# Editing a nanobody against an AraC/XylS-type helix-turn-helix protein

Target, an HTH araC/xylS-type domain-containing protein from Actinomycetes: MVSVILDFIDLHLTDADLSPKTIARAHHISVRYLHRLFKEGGTTVGRWIQHRRLEGCRRALTFRRWENVTIGAVANRWGFQSAAHFSRVFRAAYGMSPQEWRETVGHGCQPIRG

Starting nanobody, the binder (numbered sequentially, not by an antibody scheme): QVQLVESGGGLVQAGGSLRLSCAASRRLFEFAFMAWFRQAPGKEREFVAKINVVIGTTTYGDSVKGRFTISRDNAEYLVYLQMDSLKPEDTAVYYCAAGGAPLGFYHSLYFDYWGQGTQVTVSS

Backbone model:
């Protein structure tokens, strides 16, 4: 059950209507039961979705084909509406800003410090 | 297809040391974070250590702070766990894990890729 739900989230990650309600409906379970499944895994549905969206952005900023796309456009692609909010949560997750990530990792895979 | 292969496990006396290695089939920065977990029989998988492979910051589980050190070699796609001052309580299967797990998240759910594990046995 949990793995099927995780795969569903990844497949629908960029959908604006992805939510606990739509996930629960798609799997014929209650929202309460859905939250319990994620709580047993040490997280919440909302935190998981944000984690997967942040990973989508980080991977996009790693590949050169995205180097001419604004940070805001990358964030919007994965469902972040506020550039300021995106920058804060990205830095909290990865230790640097989205722009810093693209400039260091996206330009040839050299770490800032080894 | 991502592969992680652990090595360096074995039998060691209490107070001794071991160094575990994890070889990745992909460049480490493709994952952002590399980590070690361990699992003793009948217990849940426990977070041991995590490293941000780009900036080098590290985080440790409370039970291993000061005794274990995680490090990486980005050029060789390797992650290490230096384990010093080993105790019988450190006996477990040790797993290498990879993923873009955010800072502050240490649960195994946040890691996408796992090795098969290597046994570490610490005898009294």
């Amino acid at each position: 059950m949990v793995s099927v739900i995780l795969d569903f989230i990844d497949l629908h990650l960029t959908d604006a209507d992805l939510s606990p309600k739509t996930i629960a409906r798609a799997h014929h379970i209650s929202v309460r039961y859905l939250h319990r499944l994620f709580k047993e895994g040490g997280t919440t549905v909302g935190r998981w979705i944000q984690h997967r969206r942040l990973e989508g952005c980080r991977r996009a900023l790693t590949f050169r084909r995205w180097e001419n796309v604004t940070i805001g456009a990358v964030a919007n692609r994965w469902g972040f509406q506020s550039a300021a909010h995106f920058s804060r949560v990205f830095r909290a997750a990865y230790g640097m800003s989205p722009q810093e990530w693209r400039e260091t990792v996206g330009h040839g895979c050299q770490p800032i410090r080894g | 297809q991502v592969q992680l292969v652990e090595s360096g496990g074995g039998l060691v006396q209490a107070g001794g040391s071991l160094r575990l290695s994890c070889a990745a089939s992909r460049r480490l920065f493709e994952f952002a974070f590399m980590a070690w977990f361990r699992q003793a029989p009948g217990k849940e998988r426990e977070f041991v250590a995590k490293i941000n492979v780009v900036i080098g910051t590290t985080t440790y589980g409370d039970s291993v702070k000061g005794r274990f050190t995680i490090s990486r070699d980005n050029a060789e796609y390797l992650v290490y766990l230096q384990m010093d001052s080993l105790k019988p309580e450190d006996t477990a299967v040790y797993y290498c894990a990879a993923g873009g797990a955010p800072l502050g998240f240490y649960h195994s759910l946040y890691f996408d890729y796992w090795g098969q594990g290597t046994q570490v046995t610490v005898s009294s």

Every structure and binding effect described here is computed, and none has been measured.

## Step 1: F105L

The model's output for F105L is essentially unaltered binding. In the binder's CDR3, F105 rests against target R47, whereas the smaller leucine finds no lasting partner. That contact apparently contributes little, and the starting sequence remains the working design.

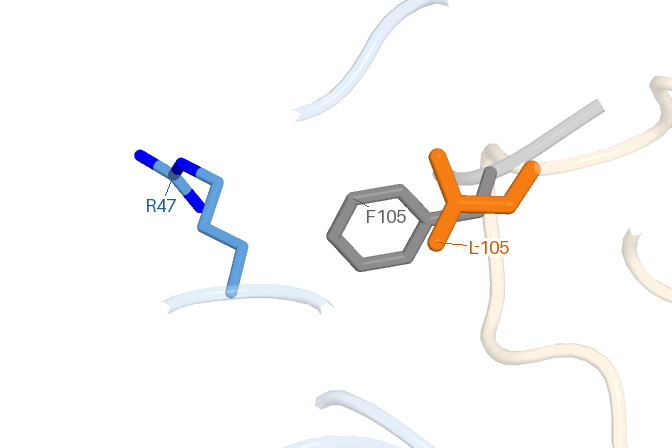
F105L beside target R47, with the old side chain gray, the new one orange and target residues blue. Throughout, dashed lines are the polar contacts of just the one model drawn; a bond that most other predictions lack is treated as absent in the text.

## Step 2: L109T/Y110R

Under L109T/Y110R, predicted affinity falls sharply. In CDR3, L109 lies against target G41, while Y110 hydrogen-bonds to target T43 and packs against T43 and W48. Trading both for more polar side chains may strip away useful packing, though the model cannot place the variant reliably. The pair is discarded.

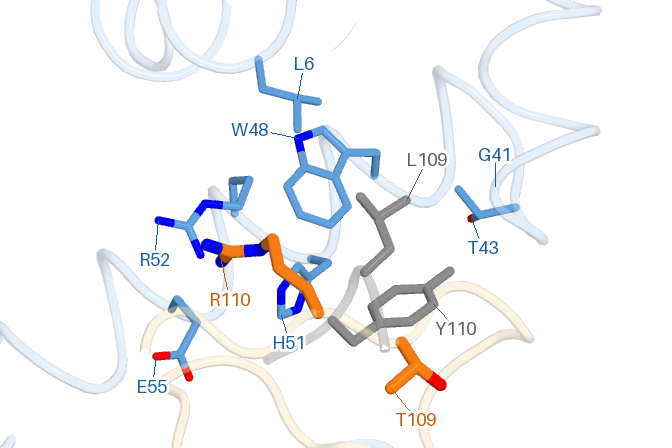
L109T/Y110R laid onto the earlier pose, near target G41, T43 and W48.

## Step 3: F31W/P102L

F31W/P102L seems to diminish predicted affinity and is not kept. F31 in CDR1 only grazes target R58, while P102 in CDR3 sits against target H51 and A93. Losing proline could loosen the loop, or tryptophan could crowd its neighbors, but the variant's position is too uncertain to tell.

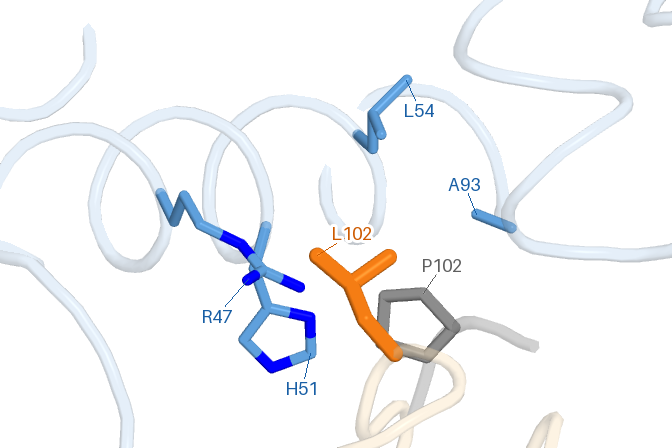
P102L with target H51 and A93.

## Step 4: F31Q/A101G

For F31Q/A101G, the model reports greatly impaired binding, so the working design stands. Binder F31 merely brushes target R58, and A101 in CDR3 brushes target H51. Such faint contacts do not explain the loss, and no dependable structure emerges. These residues may help shape their own loops.

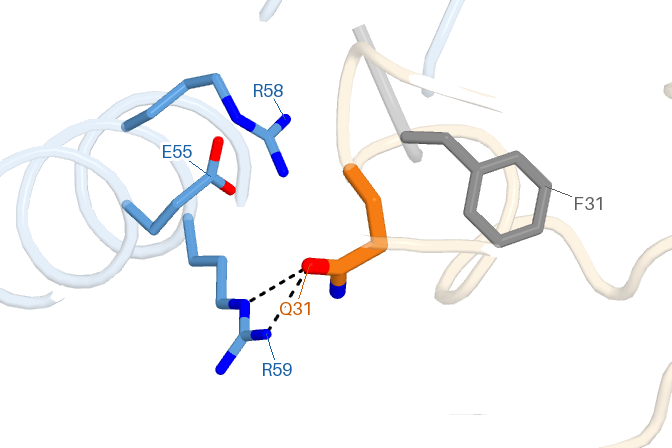
F31Q with target E55, R58 and R59.

## Step 5: F33L/L103P/L109V

With F33L/L103P/L109V, expected affinity drops steeply. F33 in CDR1 packs against target Y94, while in CDR3, L103 skims target A92 and A93 and L109 meets target G41. The edits remove an aromatic pairing, constrain the backbone and shorten a side chain all at once. The model settles on no arrangement that could separate these effects, and all are dropped.

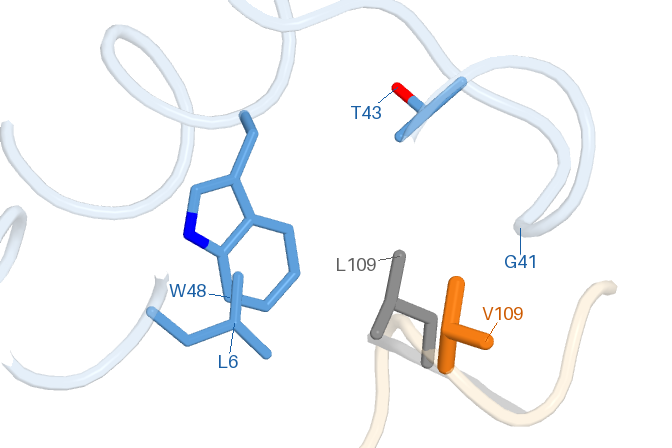
L109V laid onto the earlier pose, near target G41, T43 and W48.

## Step 6: F31Y/I55E/Y110F

F31Y/I55E/Y110F appears to cut predicted affinity severely and is set aside. Binder F31, at the fringe of target R58, gains a hydroxyl. I55 in CDR2 becomes charged where it had nestled against target G95 and M96, and binder Y110 loses the hydroxyl available for bonding to target T43. Putting a charge beside methionine is plausibly costly, but there is no trustworthy pose to check.

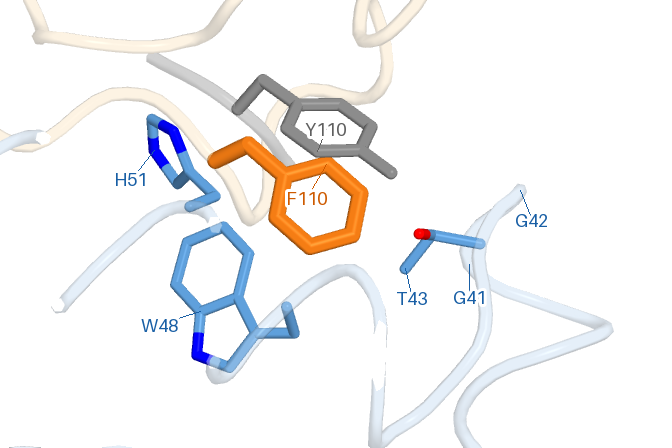
Y110F with target G41, T43 and W48.

## Step 7: G100K/L103I/L109I

The model's output for G100K/L103I/L109I is much weaker binding, and the trio is rejected. G100 in CDR3 lies just within reach of target H51, E55 and Y94. Binder L103 and L109, near target A93 and G41 respectively, change only their branching. Lysine is the most drastic substitution and may not fit where glycine did, though the variant cannot be positioned with confidence.

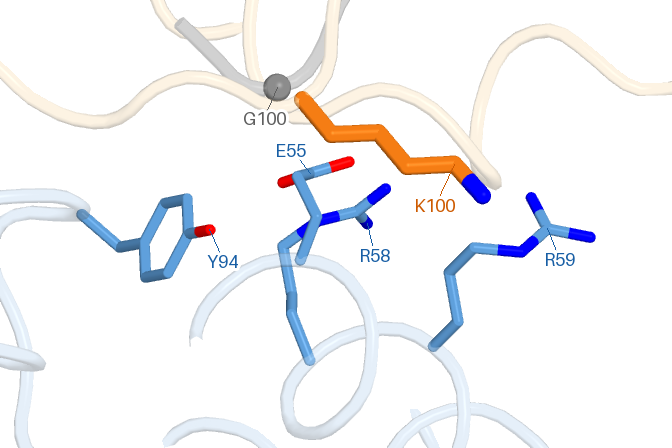
G100K laid onto the earlier pose, near target E55, R58 and Y94.

## Step 8: F29G/G100H

Under F29G/G100H, computed affinity goes far down. F29 in CDR1 gives up the ring that leans on target V105 and C109, while binder position 100 gains one near target H51, E55 and Y94. The new geometry is unresolved, and neither edit is kept. Both replacements of G100 accompany large losses, hinting at a need for little bulk or for glycine's backbone freedom, but neither was made alone.

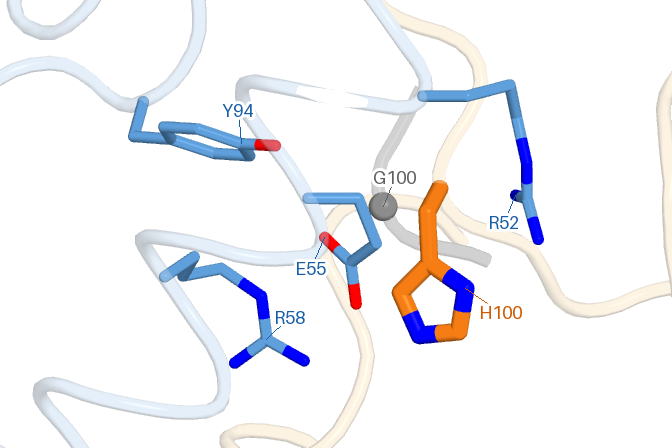
G100H with target R52, E55, R58 and Y94.

## Step 9: V53Q/V54K/Y110S

V53Q/V54K/Y110S seems to weaken predicted binding greatly and goes no further. In CDR2, V53 has no persistent partner, but V54 sits in a hydrophobic patch formed by target M96, W101 and V105. Lysine probably suits that patch poorly, and serine at binder position 110 lacks the ring that covers target T43 and W48. With no credible complex, the blame cannot be divided.

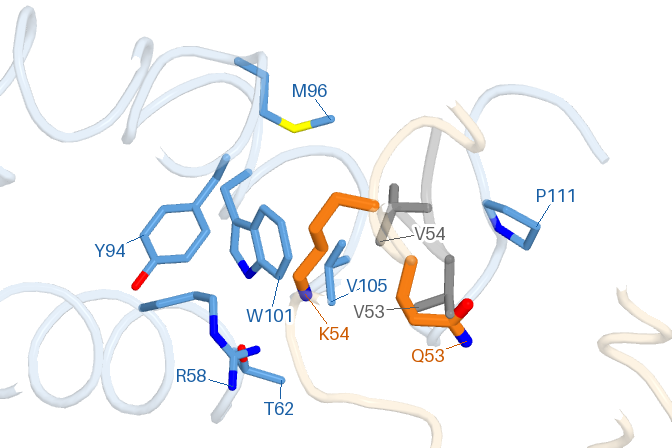
V53Q/V54K laid onto the earlier pose, near target M96, W101 and V105.

## Step 10: F31D/A32W

For F31D/A32W, the model predicts heavily impaired binding. In CDR1, A32 tucks against target R58, Y94 and W101, a space that may be too tight for tryptophan. Aspartate at binder position 31 could in principle pair with R58, but the model finds no convincing fit. The working design is still the starting sequence.

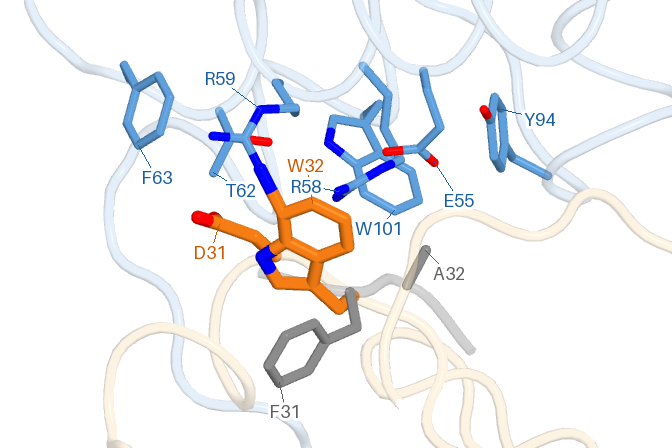
F31D/A32W with target R58, Y94 and W101.

## Step 11: F29S/F105W

With F29S/F105W, predicted affinity goes up, and this variant becomes the working design. Binder F29 had packed against target V105 and C109; S29 instead forms a hydrogen bond from its backbone to target R58. Binder W105 keeps the contact that phenylalanine made with target R47 and extends to T43. Elsewhere, binder I55 slips off target G95.

The broader ring and the new hydrogen bond could each contribute. The gain also shows that F29 is replaceable, so losing its ring need not explain step 8.

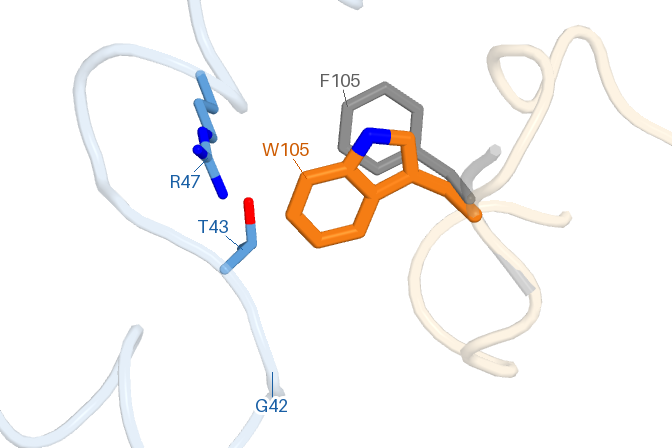
F105W with target G42, T43 and R47.

## Step 12: F33K/N52E

F33K/N52E appears to reduce predicted affinity drastically and is discarded. Both binder positions face target Y94: F33 packs against it, and N52 in CDR2 hydrogen-bonds to its backbone. Two charges may be a poor match for this neutral site, and glutamate cannot donate a hydrogen bond as an amide can. The variant's placement is too doubtful to confirm either idea.

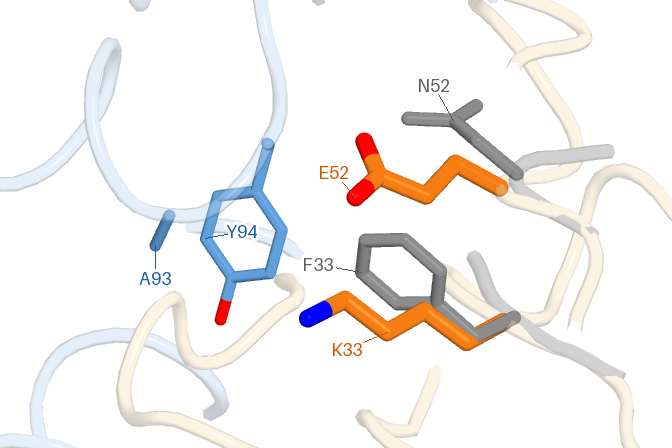
F33K/N52E laid onto the earlier pose, near target A93 and Y94.

## Step 13: R27G/P102R

The model's output for R27G/P102R is far poorer binding, so neither edit stays. R27 in CDR1 now rests on target Q110, and binder P102 on target H51 and A93. Glycine removes the first side chain, while arginine replaces a compact, rigid ring with a long, charged group. No firm pose results. As in step 3, proline's loss may matter, but another edit confounds it.

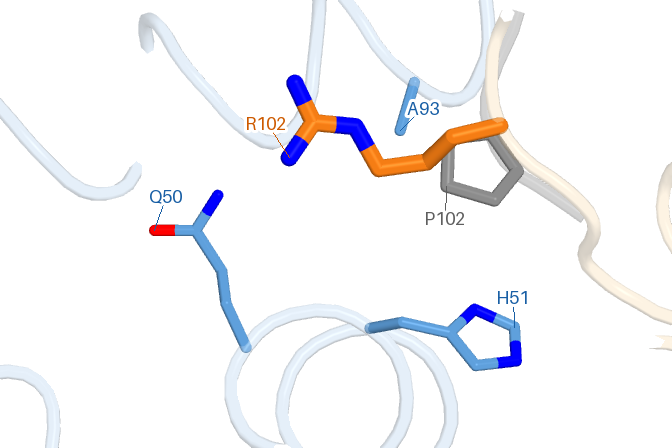
P102R with target Q50, H51 and A93.

## Step 14: R27Y

Under R27Y, expected affinity goes down, and arginine is retained. Binder R27 lies against Q110 near the target's C-terminus, whereas tyrosine holds no consistent contact. Binder V54 also loses touch with target V105. Arginine's flexible reach may suit this edge of the interface better than a stiff ring.

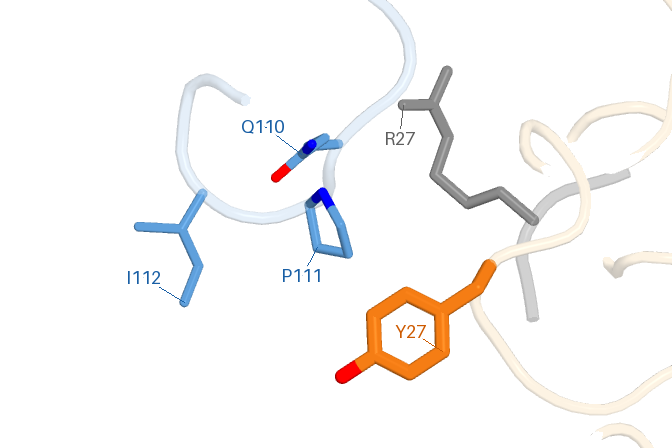
R27Y with target Q110, P111 and I112.

## Step 15: N52Q

N52Q seems to enhance predicted affinity greatly and joins F29S/F105W in the working design. Binder Q52 hydrogen-bonds to the backbone of target Y94, just as asparagine did, and binder I55 regains its packing against target G95.

Glutamine offers the same neutral amide on a chain one carbon longer. That reach may preserve the bond while letting CDR2 settle more comfortably. The contacts change little for so large a gain, but this edit is made alone and earns the credit.

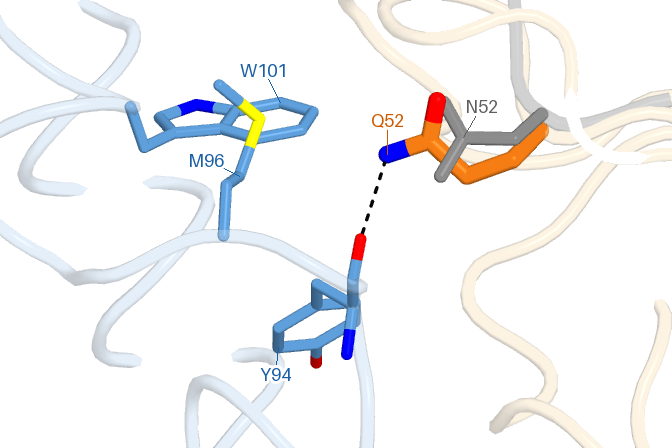
N52Q with target Y94, M96 and W101.

## Step 16: D112N

For D112N, the model reports impaired binding, and aspartate stays. D112 in CDR3 forms a salt bridge with target R52 while lying near the like-charged target E55. Asparagine removes that repulsion but keeps only a glancing contact with R52. The attraction evidently outweighs the unfavorable neighbor.

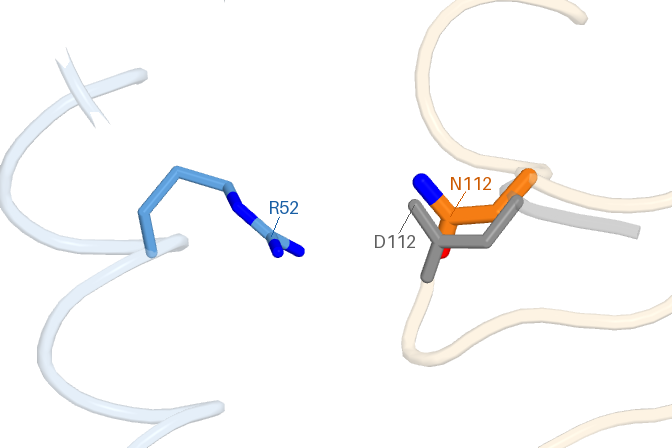
D112N with target R52.

## Step 17: L103I/H107R/L109I

With L103I/H107R/L109I, predicted affinity rises, and all three CDR3 edits are kept. Binder L103 had come to pack against target A93 and share a backbone hydrogen bond with it; I103 packs against target W48 and H51 instead. Binder H107 and L109 had touched target G41 and W48 respectively, but their replacements have no stable partners.

The pose shifts as well. Binder A101 gains a hydrogen bond from its backbone to target H51 and packs against target A93 and Y94. Contacts are lost between binder V54 and target M96, binder P102 and target A93, and binder W105 and target R47.

The benefit probably comes from reseating the loop, and no single edit can claim it. Both isoleucines also appeared in step 7, which casts more suspicion on G100K, although the surrounding sequence differs.

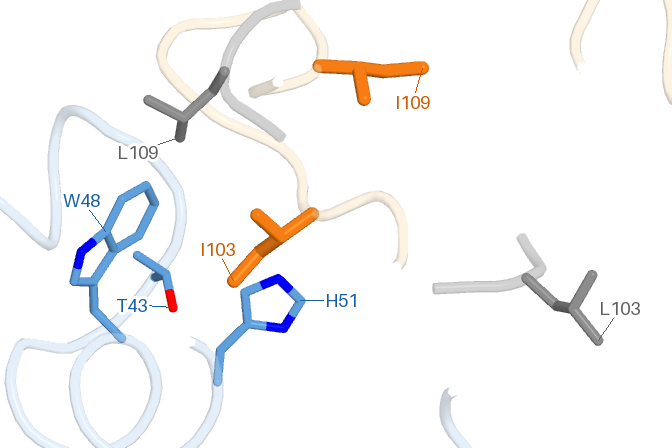
L103I/L109I with target T43, W48 and H51, the old binder laid onto the new pose.

## The resulting design

The best design overall carries F29S/N52Q/L103I/F105W/H107R/L109I. It is predicted to bind far better than the start, with a confidently modelled interface.

Final sequence: QVQLVESGGGLVQAGGSLRLSCAASRRLSEFAFMAWFRQAPGKEREFVAKIQVVIGTTTYGDSVKGRFTISRDNAEYLVYLQMDSLKPEDTAVYYCAAGGAPIGWYRSIYFDYWGQGTQVTVSS

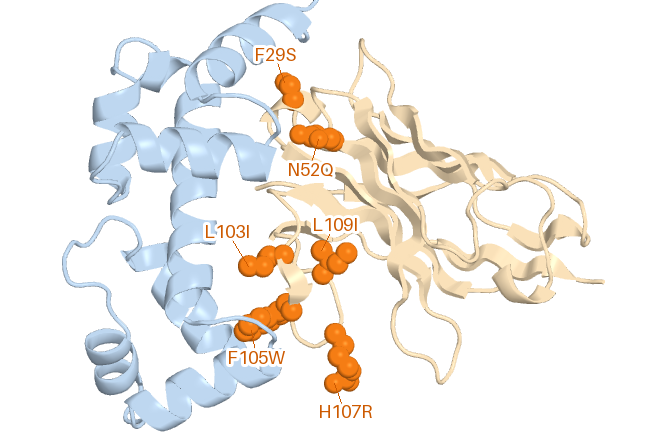
The final complex, with the target pale blue, the binder pale orange and the side chains that differ from the start shown as orange spheres.

## What this target wants from a binder

The predictions favor aromatic and hydrophobic CDR3 residues against the target's helices. Binder W105 spreads across target V2, L6, F38, G41, T43 and W48. Binder I103 and Y110 also pack against W48, and binder Y106 lies on target E40 and G41, hydrogen-bonding to the backbones of L37 and G41.

Around target Y94, they favor small side chains at binder positions 32 and 101 and a neutral amide at 52, where glutamine brings the clearest single gain. Beside these, nonpolar binder V54 meets target W101, and binder I55 covers target G95 and M96.

Polar anchors complete the modelled interface. The backbones of binder E30 and A101 bond to target R58 and H51 respectively. A negative charge at binder position 112 is favored for pairing with target R52, despite nearby target D10 and E55. At binder position 27, which now rests on target P111, arginine is preferred to tyrosine.

The predictions argue against neutralizing binder D112. More tentatively, because the evidence comes from combined edits with uncertain poses, they disfavor charges at binder positions 33, 52, 54 and 55, bulk at 32 and 100, and replacing F31, P102 or Y110.